Designing a nanobody against a YdeI/OmpD-associated protein

The starting design is a nanobody (VHH) modelled against the C-terminal helices of its target, an Actinomycetes protein annotated as "Bacteriocin-protection, YdeI or OmpD-Associated".

Target sequence, possibly a single domain: MNEITARNAAEWEAWLAAHHDTTKEVWIRTAKKHSGIESIRPDEATEVALCFGWIDSHRRRVDETWFLQRYSPRRKGSHWSAANLTLAAQLIAAGRMRPAGLAEFTRAR

Starting nanobody: QVQLQESGGGLVQPGGSLRLSCAASGFTSDDNVESWVRQAPGEGREWVSSIFVDDGTKYYADSVKGRFTIARDNVKNTLYLLMDSLKSDDTAVYYCARLDLEYLKRSWGQGTQVTVSS

Modelled complex:
Amino acid sequence: MNEITARNAAEWEAWLAAHHDTTKEVWIRTAKKHSGIESIRPDEATEVALCFGWIDSHRRRVDETWFLQRYSPRRKGSHWSAANLTLAAQLIAAGRMRPAGLAEFTRAR
Amino acid sequence: QVQLQESGGGLVQPGGSLRLSCAASGFTSDDNVESWVRQAPGEGREWVSSIFVDDGTKYYADSVKGRFTIARDNVKNTLYLLMDSLKSDDTAVYYCARLDLEYLKRSWGQGTQVTVSS
Repeated sequence: MNEITARNAAEWEAWLAAHHDTTKEVWIRTAKKHSGIESIRPDEATEVALCFGWIDSHRRRVDETWFLQRYSPRRKGSHWSAANLTLAAQLIAAGRMRPAGLAEFTRAR
Repeated sequence: QVQLQESGGGLVQPGGSLRLSCAASGFTSDDNVESWVRQAPGEGREWVSSIFVDDGTKYYADSVKGRFTIARDNVKNTLYLLMDSLKSDDTAVYYCARLDLEYLKRSWGQGTQVTVSS
């Protein structure tokens, strides 16, 4: 299992910049909110993933402190939720969409 | 390279209305996203609305849904933001932005001030 940690959006973004076009999946070991441990939040992680054409999926419990969140490249022709389309439009306007994410969004809409 | 110039800002009372315009000139392709983004004093930029020029699909931030309307005049190459039911929280500098989807190039306007005050 390909597993990483990310303390914040910047670390996650750096990982994606280096691996998004060569890796088929990754699991982020994420600390639960009330643990007090610095860890990227799922909403934040999904937002960054969308910039690279990646999407969240399965989540696995580890223990009372940690869970694993899966991210992978969006499959060609996959369905986009209305929420994700709106988020993509927002990210495009903010200049945050990377070429890979923009290509997936353009194909879907 | 496209040049963007906003206009239509001003001082308005709560509940009032304004229409912002963003005139585009210069080089352009057919496939663009045009957006309104605002920045209140001491805050980061907040996305307001976007329109996809090729098919007219529109998106709005939750904070402005039902009150603001994004529109485009394709003949004049001008983007509009129709703002109704204005609140003090809408006070900000409003910028238009254009992303050329073919060349992945972003342009910004200079901004226009909207002040909602009683």

Numbering runs sequentially along each chain and follows no antibody scheme. The binder's framework residue W47 lies across target T86, A89, Q90 and A93. Binder V33, F52 and L99 surround target I92, while binder D31, D54 and D55 form salt bridges with target R109. Binder Y59, L101, L104 and R106 add further contacts along the helices. All structures and binding outcomes here are computed predictions, with no measurements behind them.

1. Problem: Binder F52, in CDR2, rests against target I92, F105 and R109. What is the net predicted effect on binding of F52→S? Solution: A large net loss. The mutant cannot be placed reliably on the target, probably because small, polar serine leaves bare the surface that the ring covers.

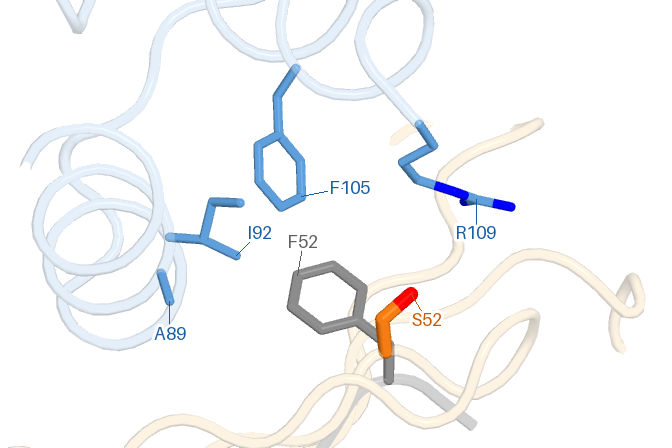
F52→S beside target I92, F105 and R109, with the old side chain gray, the new one orange and target residues blue. In every panel, a dashed line is a polar contact in that particular model; a bond that most other predictions lack is treated as absent in the text.

2. Problem: Binder Y59, also in CDR2, covers target L85, T86 and A89. What is the modelled effect of Y59→I on binding? Solution: Negative. No dependable binding mode emerges. Isoleucine is hydrophobic but likely lacks the reach and flat face needed to span this stretch of helix.

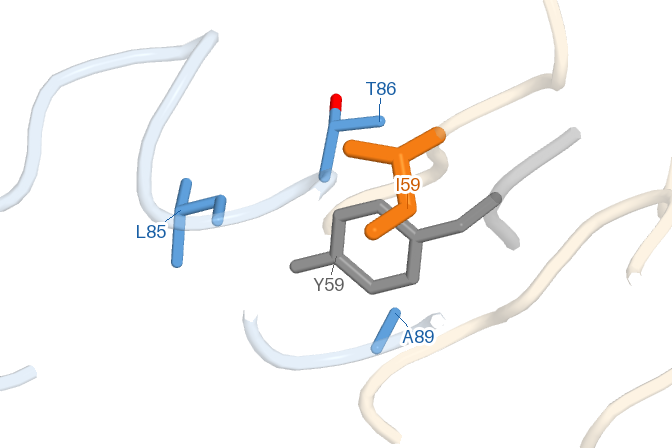
Y59→I with target L85, T86 and A89.

3. Problem: Binder L101, in CDR3, contacts target L102. Is it true that L101→D would impair predicted recognition? Solution: True, and severely. The binder's placement becomes uncertain, plausibly because a carboxylate is costly to hold beside a nonpolar leucine.

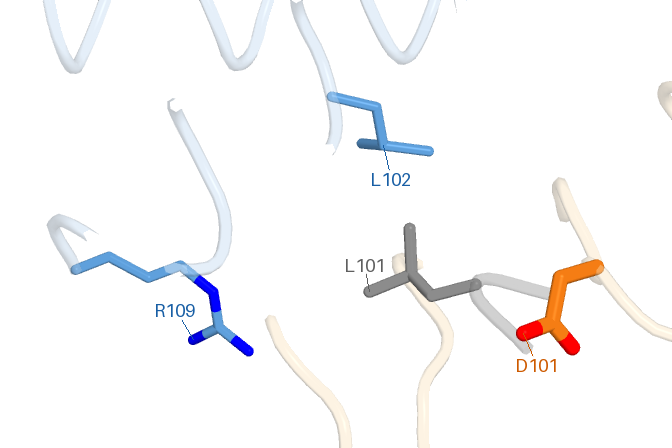
L101→D laid onto the earlier pose, near target L102 and R109.

4. Problem: Binder S35, in CDR1, only grazes target A93. In which direction does S35→M shift predicted affinity? Solution: Steeply downward. The mutant has no well-defined pose, and one inference is that the space facing A93 is too shallow for methionine.

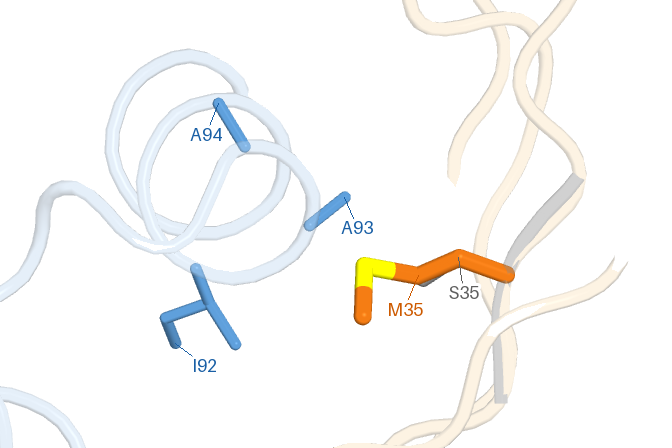
S35→M laid onto the earlier pose, near target I92, A93 and A94.

5. Problem: Binder L101 still sits against target L102. After L101→Y, is the binder expected to attach better? Solution: No, less well. The model settles on no clear arrangement. Tyrosine is less damaging than aspartate, perhaps because it is uncharged, but its ring may fit poorly.

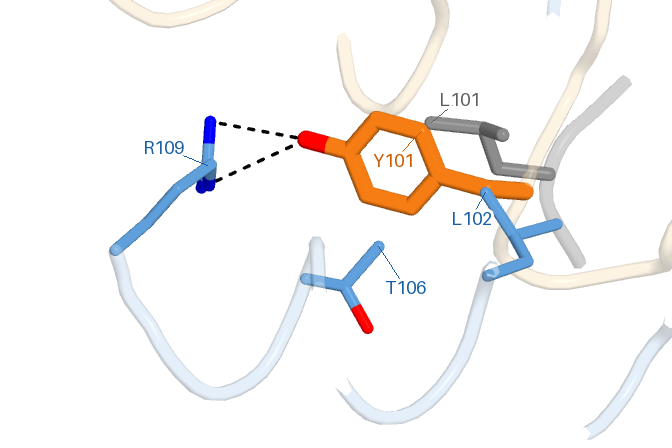
L101→Y with target L102, T106 and R109.

6. Problem: Binder Y59 meets target L85, T86 and A89, and binder L99, in CDR3, meets target I92. Is there any predicted benefit from Y59→L/L99→D? Solution: None; the pair is a major liability. No trustworthy pose remains. Losing a ring and putting a charge beside I92 could each hurt, and their shares cannot be separated.

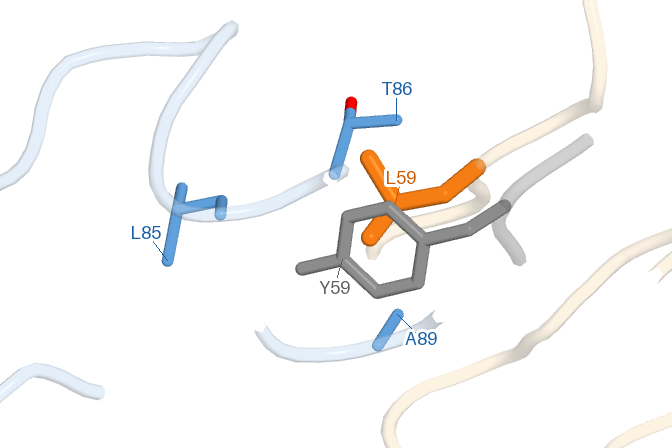
Y59→L with target L85, T86 and A89.

7. Problem: Binder F52 touches target I92, F105 and R109. What is the net computed effect of F52→N? Solution: A large loss in binding. As with serine, the complex is poorly defined. Two polar replacements faring alike suggest that this site needs a broad nonpolar surface.

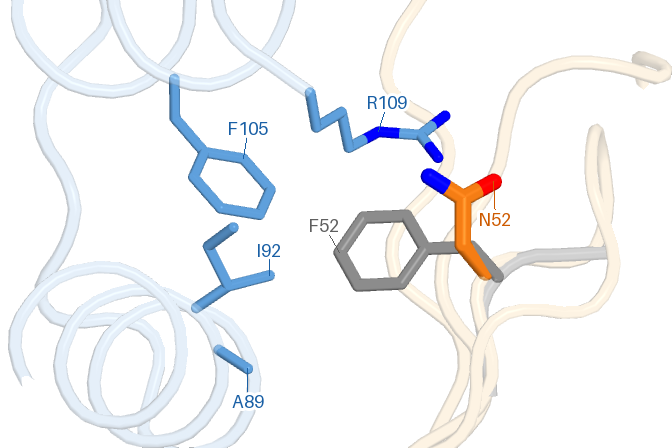
F52→N laid onto the earlier pose, near target I92, F105 and R109.

8. Problem: Binder R106, in CDR3, leans on target A93 and hydrogen-bonds to its backbone. How does R106→Y affect predicted binding? Solution: Positively, and this mutant replaces the starting design as the running best. Y106 hydrogen-bonds to the backbone of target I92 and lies against I92 and G95, while binder L99 gains contact with target L102. Glycine has no side chain, which probably lets the ring approach the end of the helix closely.

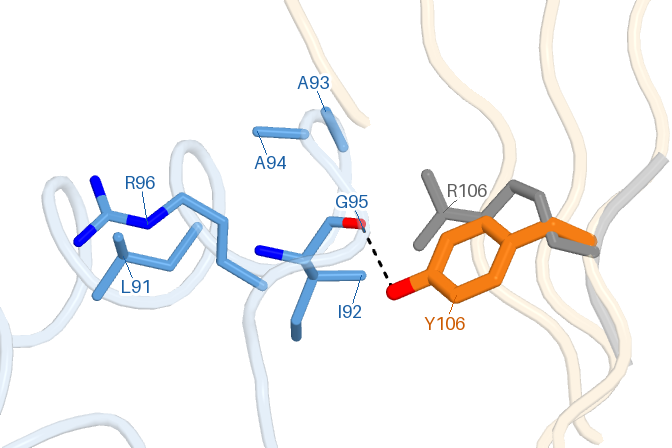
R106→Y with target I92, A93 and G95.

9. Problem: Binder D54, in CDR2, forms a salt bridge with target R109. Is it true that D54→P would impair recognition in the model? Solution: Not true; predicted recognition improves, and P54 is carried forward. Proline makes no lasting target contact, but binder T57 and Y59 now hydrogen-bond to R109, and T57 also packs against it. Proline restricts the backbone and may hold the loop in a shape that presents these neighbours well.

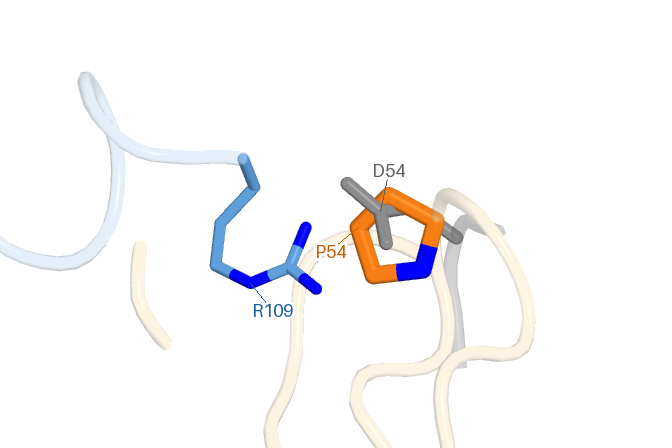
D54→P with target R109.

10. Problem: Binder L99 now touches both target I92 and L102. Which way does L99→I move predicted affinity? Solution: Downward. Isoleucine keeps both partners, and binder L104 even regains a contact with target L102, so the contacts do not explain the drop.

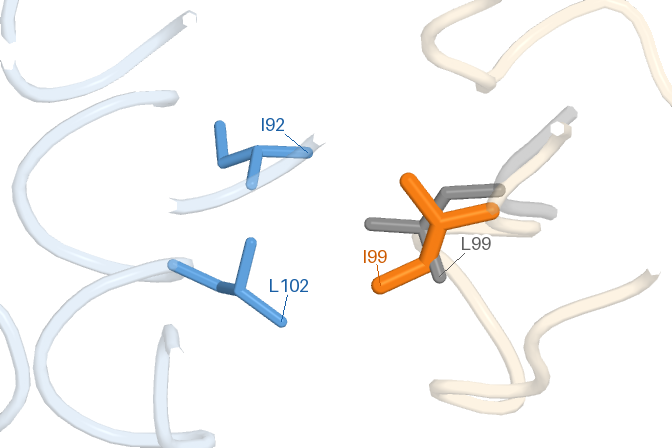
L99→I with target I92 and L102.

11. Problem: Binder Y59 covers target L85, T86 and A89 and hydrogen-bonds to target R109. Is the binder expected to attach better after Y59→K? Solution: No, far less well. No convincing pose is found. Lysine removes the ring and brings a positive charge near R109, which likely adds repulsion to the lost packing.

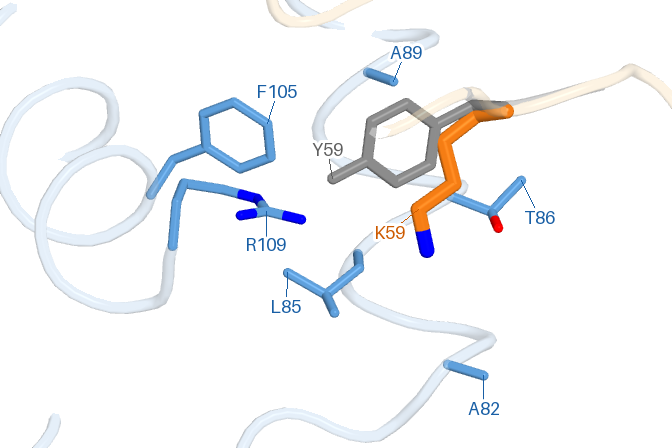
Y59→K laid onto the earlier pose, near target L85, T86, A89 and R109.

12. Problem: Binder S50, in CDR2, lightly brushes target A89 and A93. Is there any binding benefit from S50→T? Solution: Yes, a predicted benefit, and T50 joins the running best. Threonine makes firmer contact with A89, its extra methyl group probably filling a small gap.

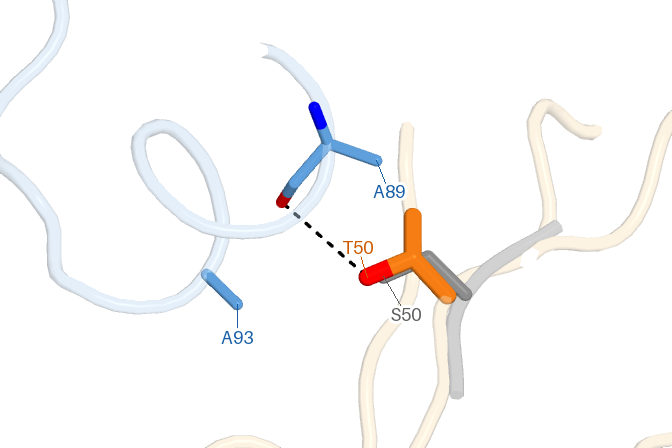
S50→T with target A89 and A93.

13. Problem: Binder T50 rests on target A89, and binder L104, in CDR3, on target P99. What is the net effect of T50→E/L104→F? Solution: A large loss in predicted binding. The binder adopts a different pose. E50 hydrogen-bonds to target H79 and the backbone of A82 and touches H79 and S81, while F104 lands on target L85, T86 and A89. Either the charge or the larger ring might disfavor the original arrangement.

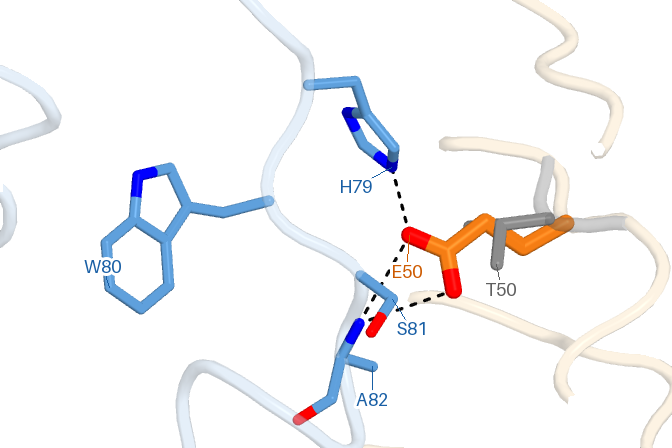
T50→E with the old binder laid onto the new pose, near target H79, S81 and A82.

14. Problem: In the running best, binder T50 still contacts target A89. What is the computed effect of T50→L on binding? Solution: Negative, and strongly so. Leucine reaches target A89 and I92, but binder S35, F52 and L99 lose their respective contacts with target A93, F105 and I92. The added bulk seems to prop the surfaces apart.

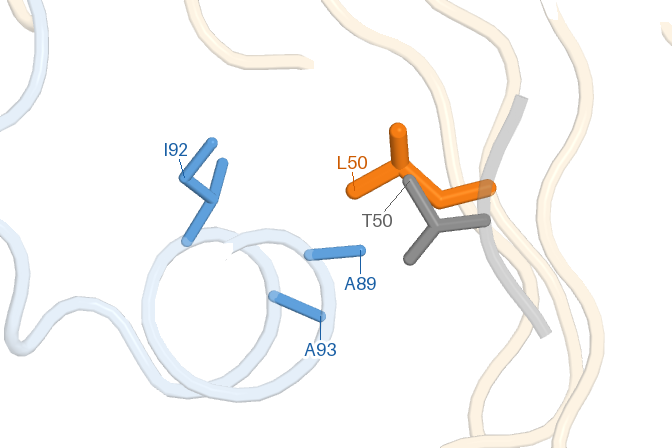
T50→L with target A89, I92 and A93.

15. Problem: Binder T57, in CDR2, touches and hydrogen-bonds to target R109, while binder Y106 by now contacts only target G95. Is it true that T57→Y/Y106→R would impair predicted recognition? Solution: Not true; it improves, and both replacements enter the running best. Y57 lies against R109 without the hydrogen bond. The restored R106 touches G95 and hydrogen-bonds to the backbones of target I92 and A93, while binder L99 lets go of I92. A ring can attract arginine's charge, and arginine suits the free carbonyls at a helix end, so either replacement could be responsible.

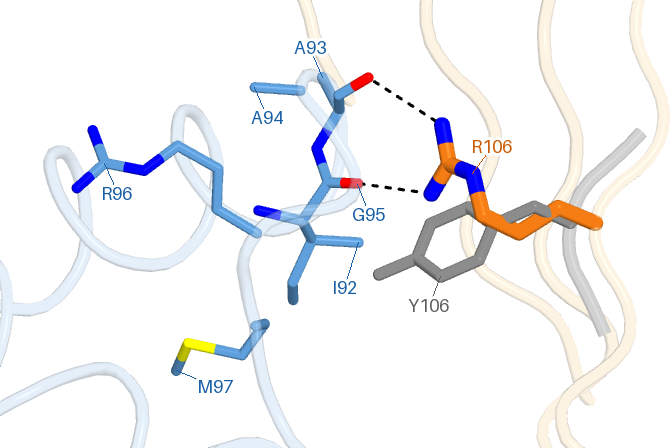
Y106→R with target I92, A93 and G95.

16. Problem: Binder Y57 lies against target R109. In which direction does Y57→L shift expected affinity? Solution: Sharply downward. Leucine finds no stable partner, and binder Y59 loses both its contact with target F105 and its hydrogen bond to R109. Binder F52 gains target A89 and binder L99 regains target I92, without making up the difference. The ring at 57 may help organize the contacts around R109.

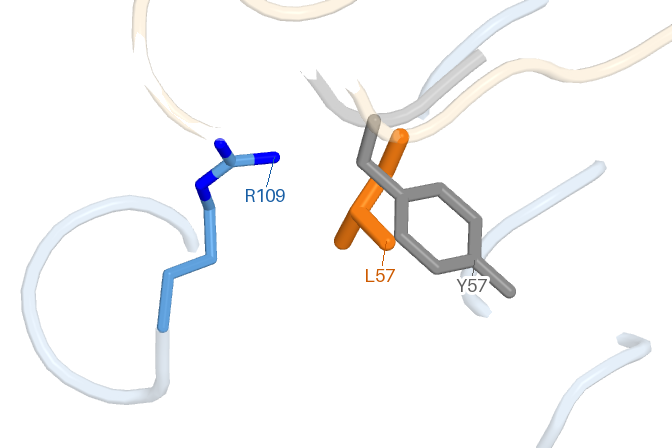
Y57→L with target R109.

17. Problem: Binder L101 now only skims target L102 and T106. Is the binder predicted to attach better after L101→I? Solution: No, much less well. Isoleucine makes similarly faint contact, with target T106 and R109. So small a change at the interface leaves the size of the loss unexplained.

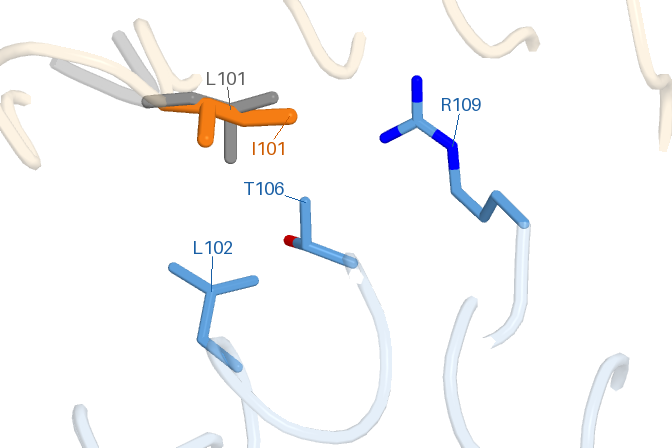
L101→I with target L102, T106 and R109.

18. Problem: Binder T50 sits against target A89. Is there any binding benefit from T50→F? Solution: None; it is a serious predicted liability. The mutant cannot be positioned with confidence. As with leucine, the side chain is probably too big for the space facing the helix.

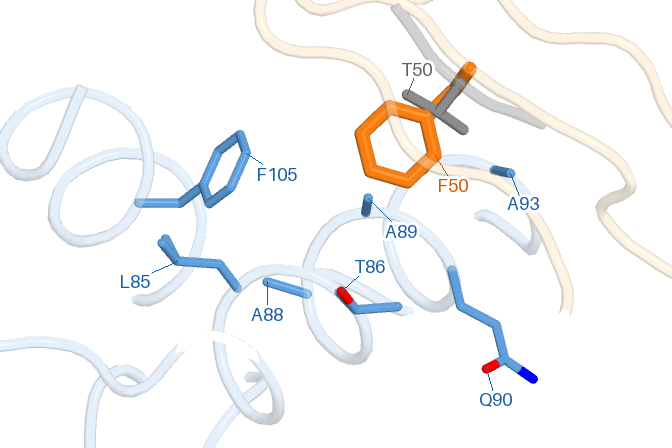
T50→F laid onto the earlier pose, near target T86, A89, Q90 and A93.

19. Problem: Binder L99 contacts target L102. What is the net effect of L99→S? Solution: A large loss in modelled binding. Serine scarcely reaches target I92 and no longer meets L102, and binder W47 loses contact with target A89. Removing the leucine likely leaves a hollow that loosens the surrounding fit.

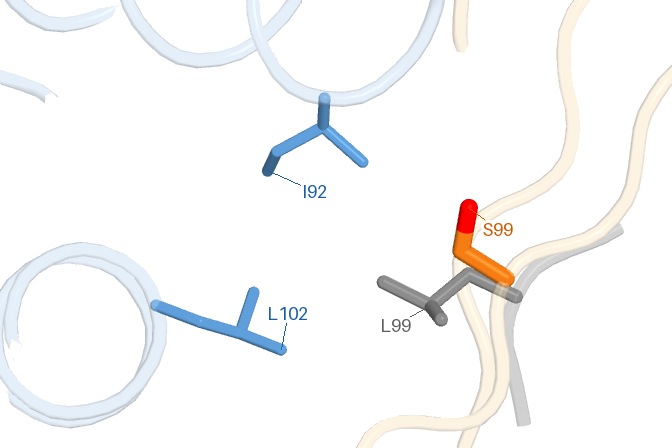
L99→S with target I92 and L102.

The best design overall is mutant 15, which differs from the start by S50→T/D54→P/T57→Y, position 106 having returned to arginine. It is predicted to bind far better than the starting design, and its interface is modelled with confidence.

Final nanobody: QVQLQESGGGLVQPGGSLRLSCAASGFTSDDNVESWVRQAPGEGREWVSTIFVPDGYKYYADSVKGRFTIARDNVKNTLYLLMDSLKSDDTAVYYCARLDLEYLKRSWGQGTQVTVSS

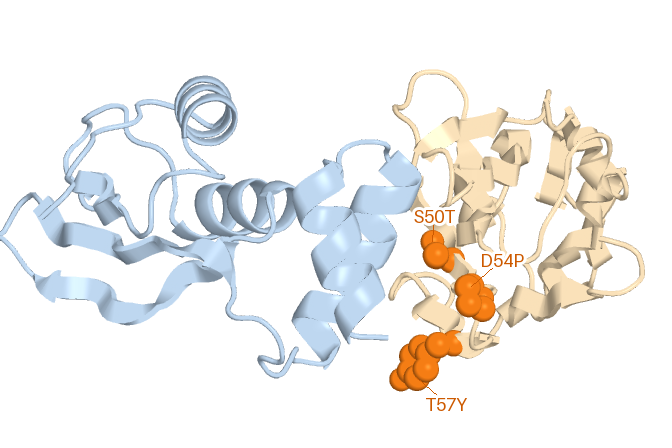
The whole final complex, with the target pale blue, the binder pale orange and the side chains that differ from the start as orange spheres.

Against this target, the predictions favor a close, largely nonpolar fit over the helices. Binder W47 and Y59 spread aromatic rings across the face running from target L85 to A93, while binder V33 meets target I92. Binder L99 and L104 cover target L102 and P99. Leucine is preferred to every alternative tried at binder 99 and 101, even isoleucine. W47 and V33 are never varied, and L104 never alone, so their roles rest on modelled contacts. Opposite target A89 and A93, small side chains do best: threonine at binder 50 and serine at 35.

Around target R109, the predictions favor the binder's aromatic F52, Y57 and Y59, accompanied by a salt bridge from D55, with proline preferred to another acid at 54. At the helix end near target G95, binder 106 offers hydrogen bonds to the backbone. Arginine fills that role in the final design, though tyrosine is favored in an earlier setting.

The changes to avoid, by these predictions, are bulk at binder 35 or 50, loss of the rings at 52, 57 or 59, small polar side chains at 52 or 99, and charge at 59 or 101.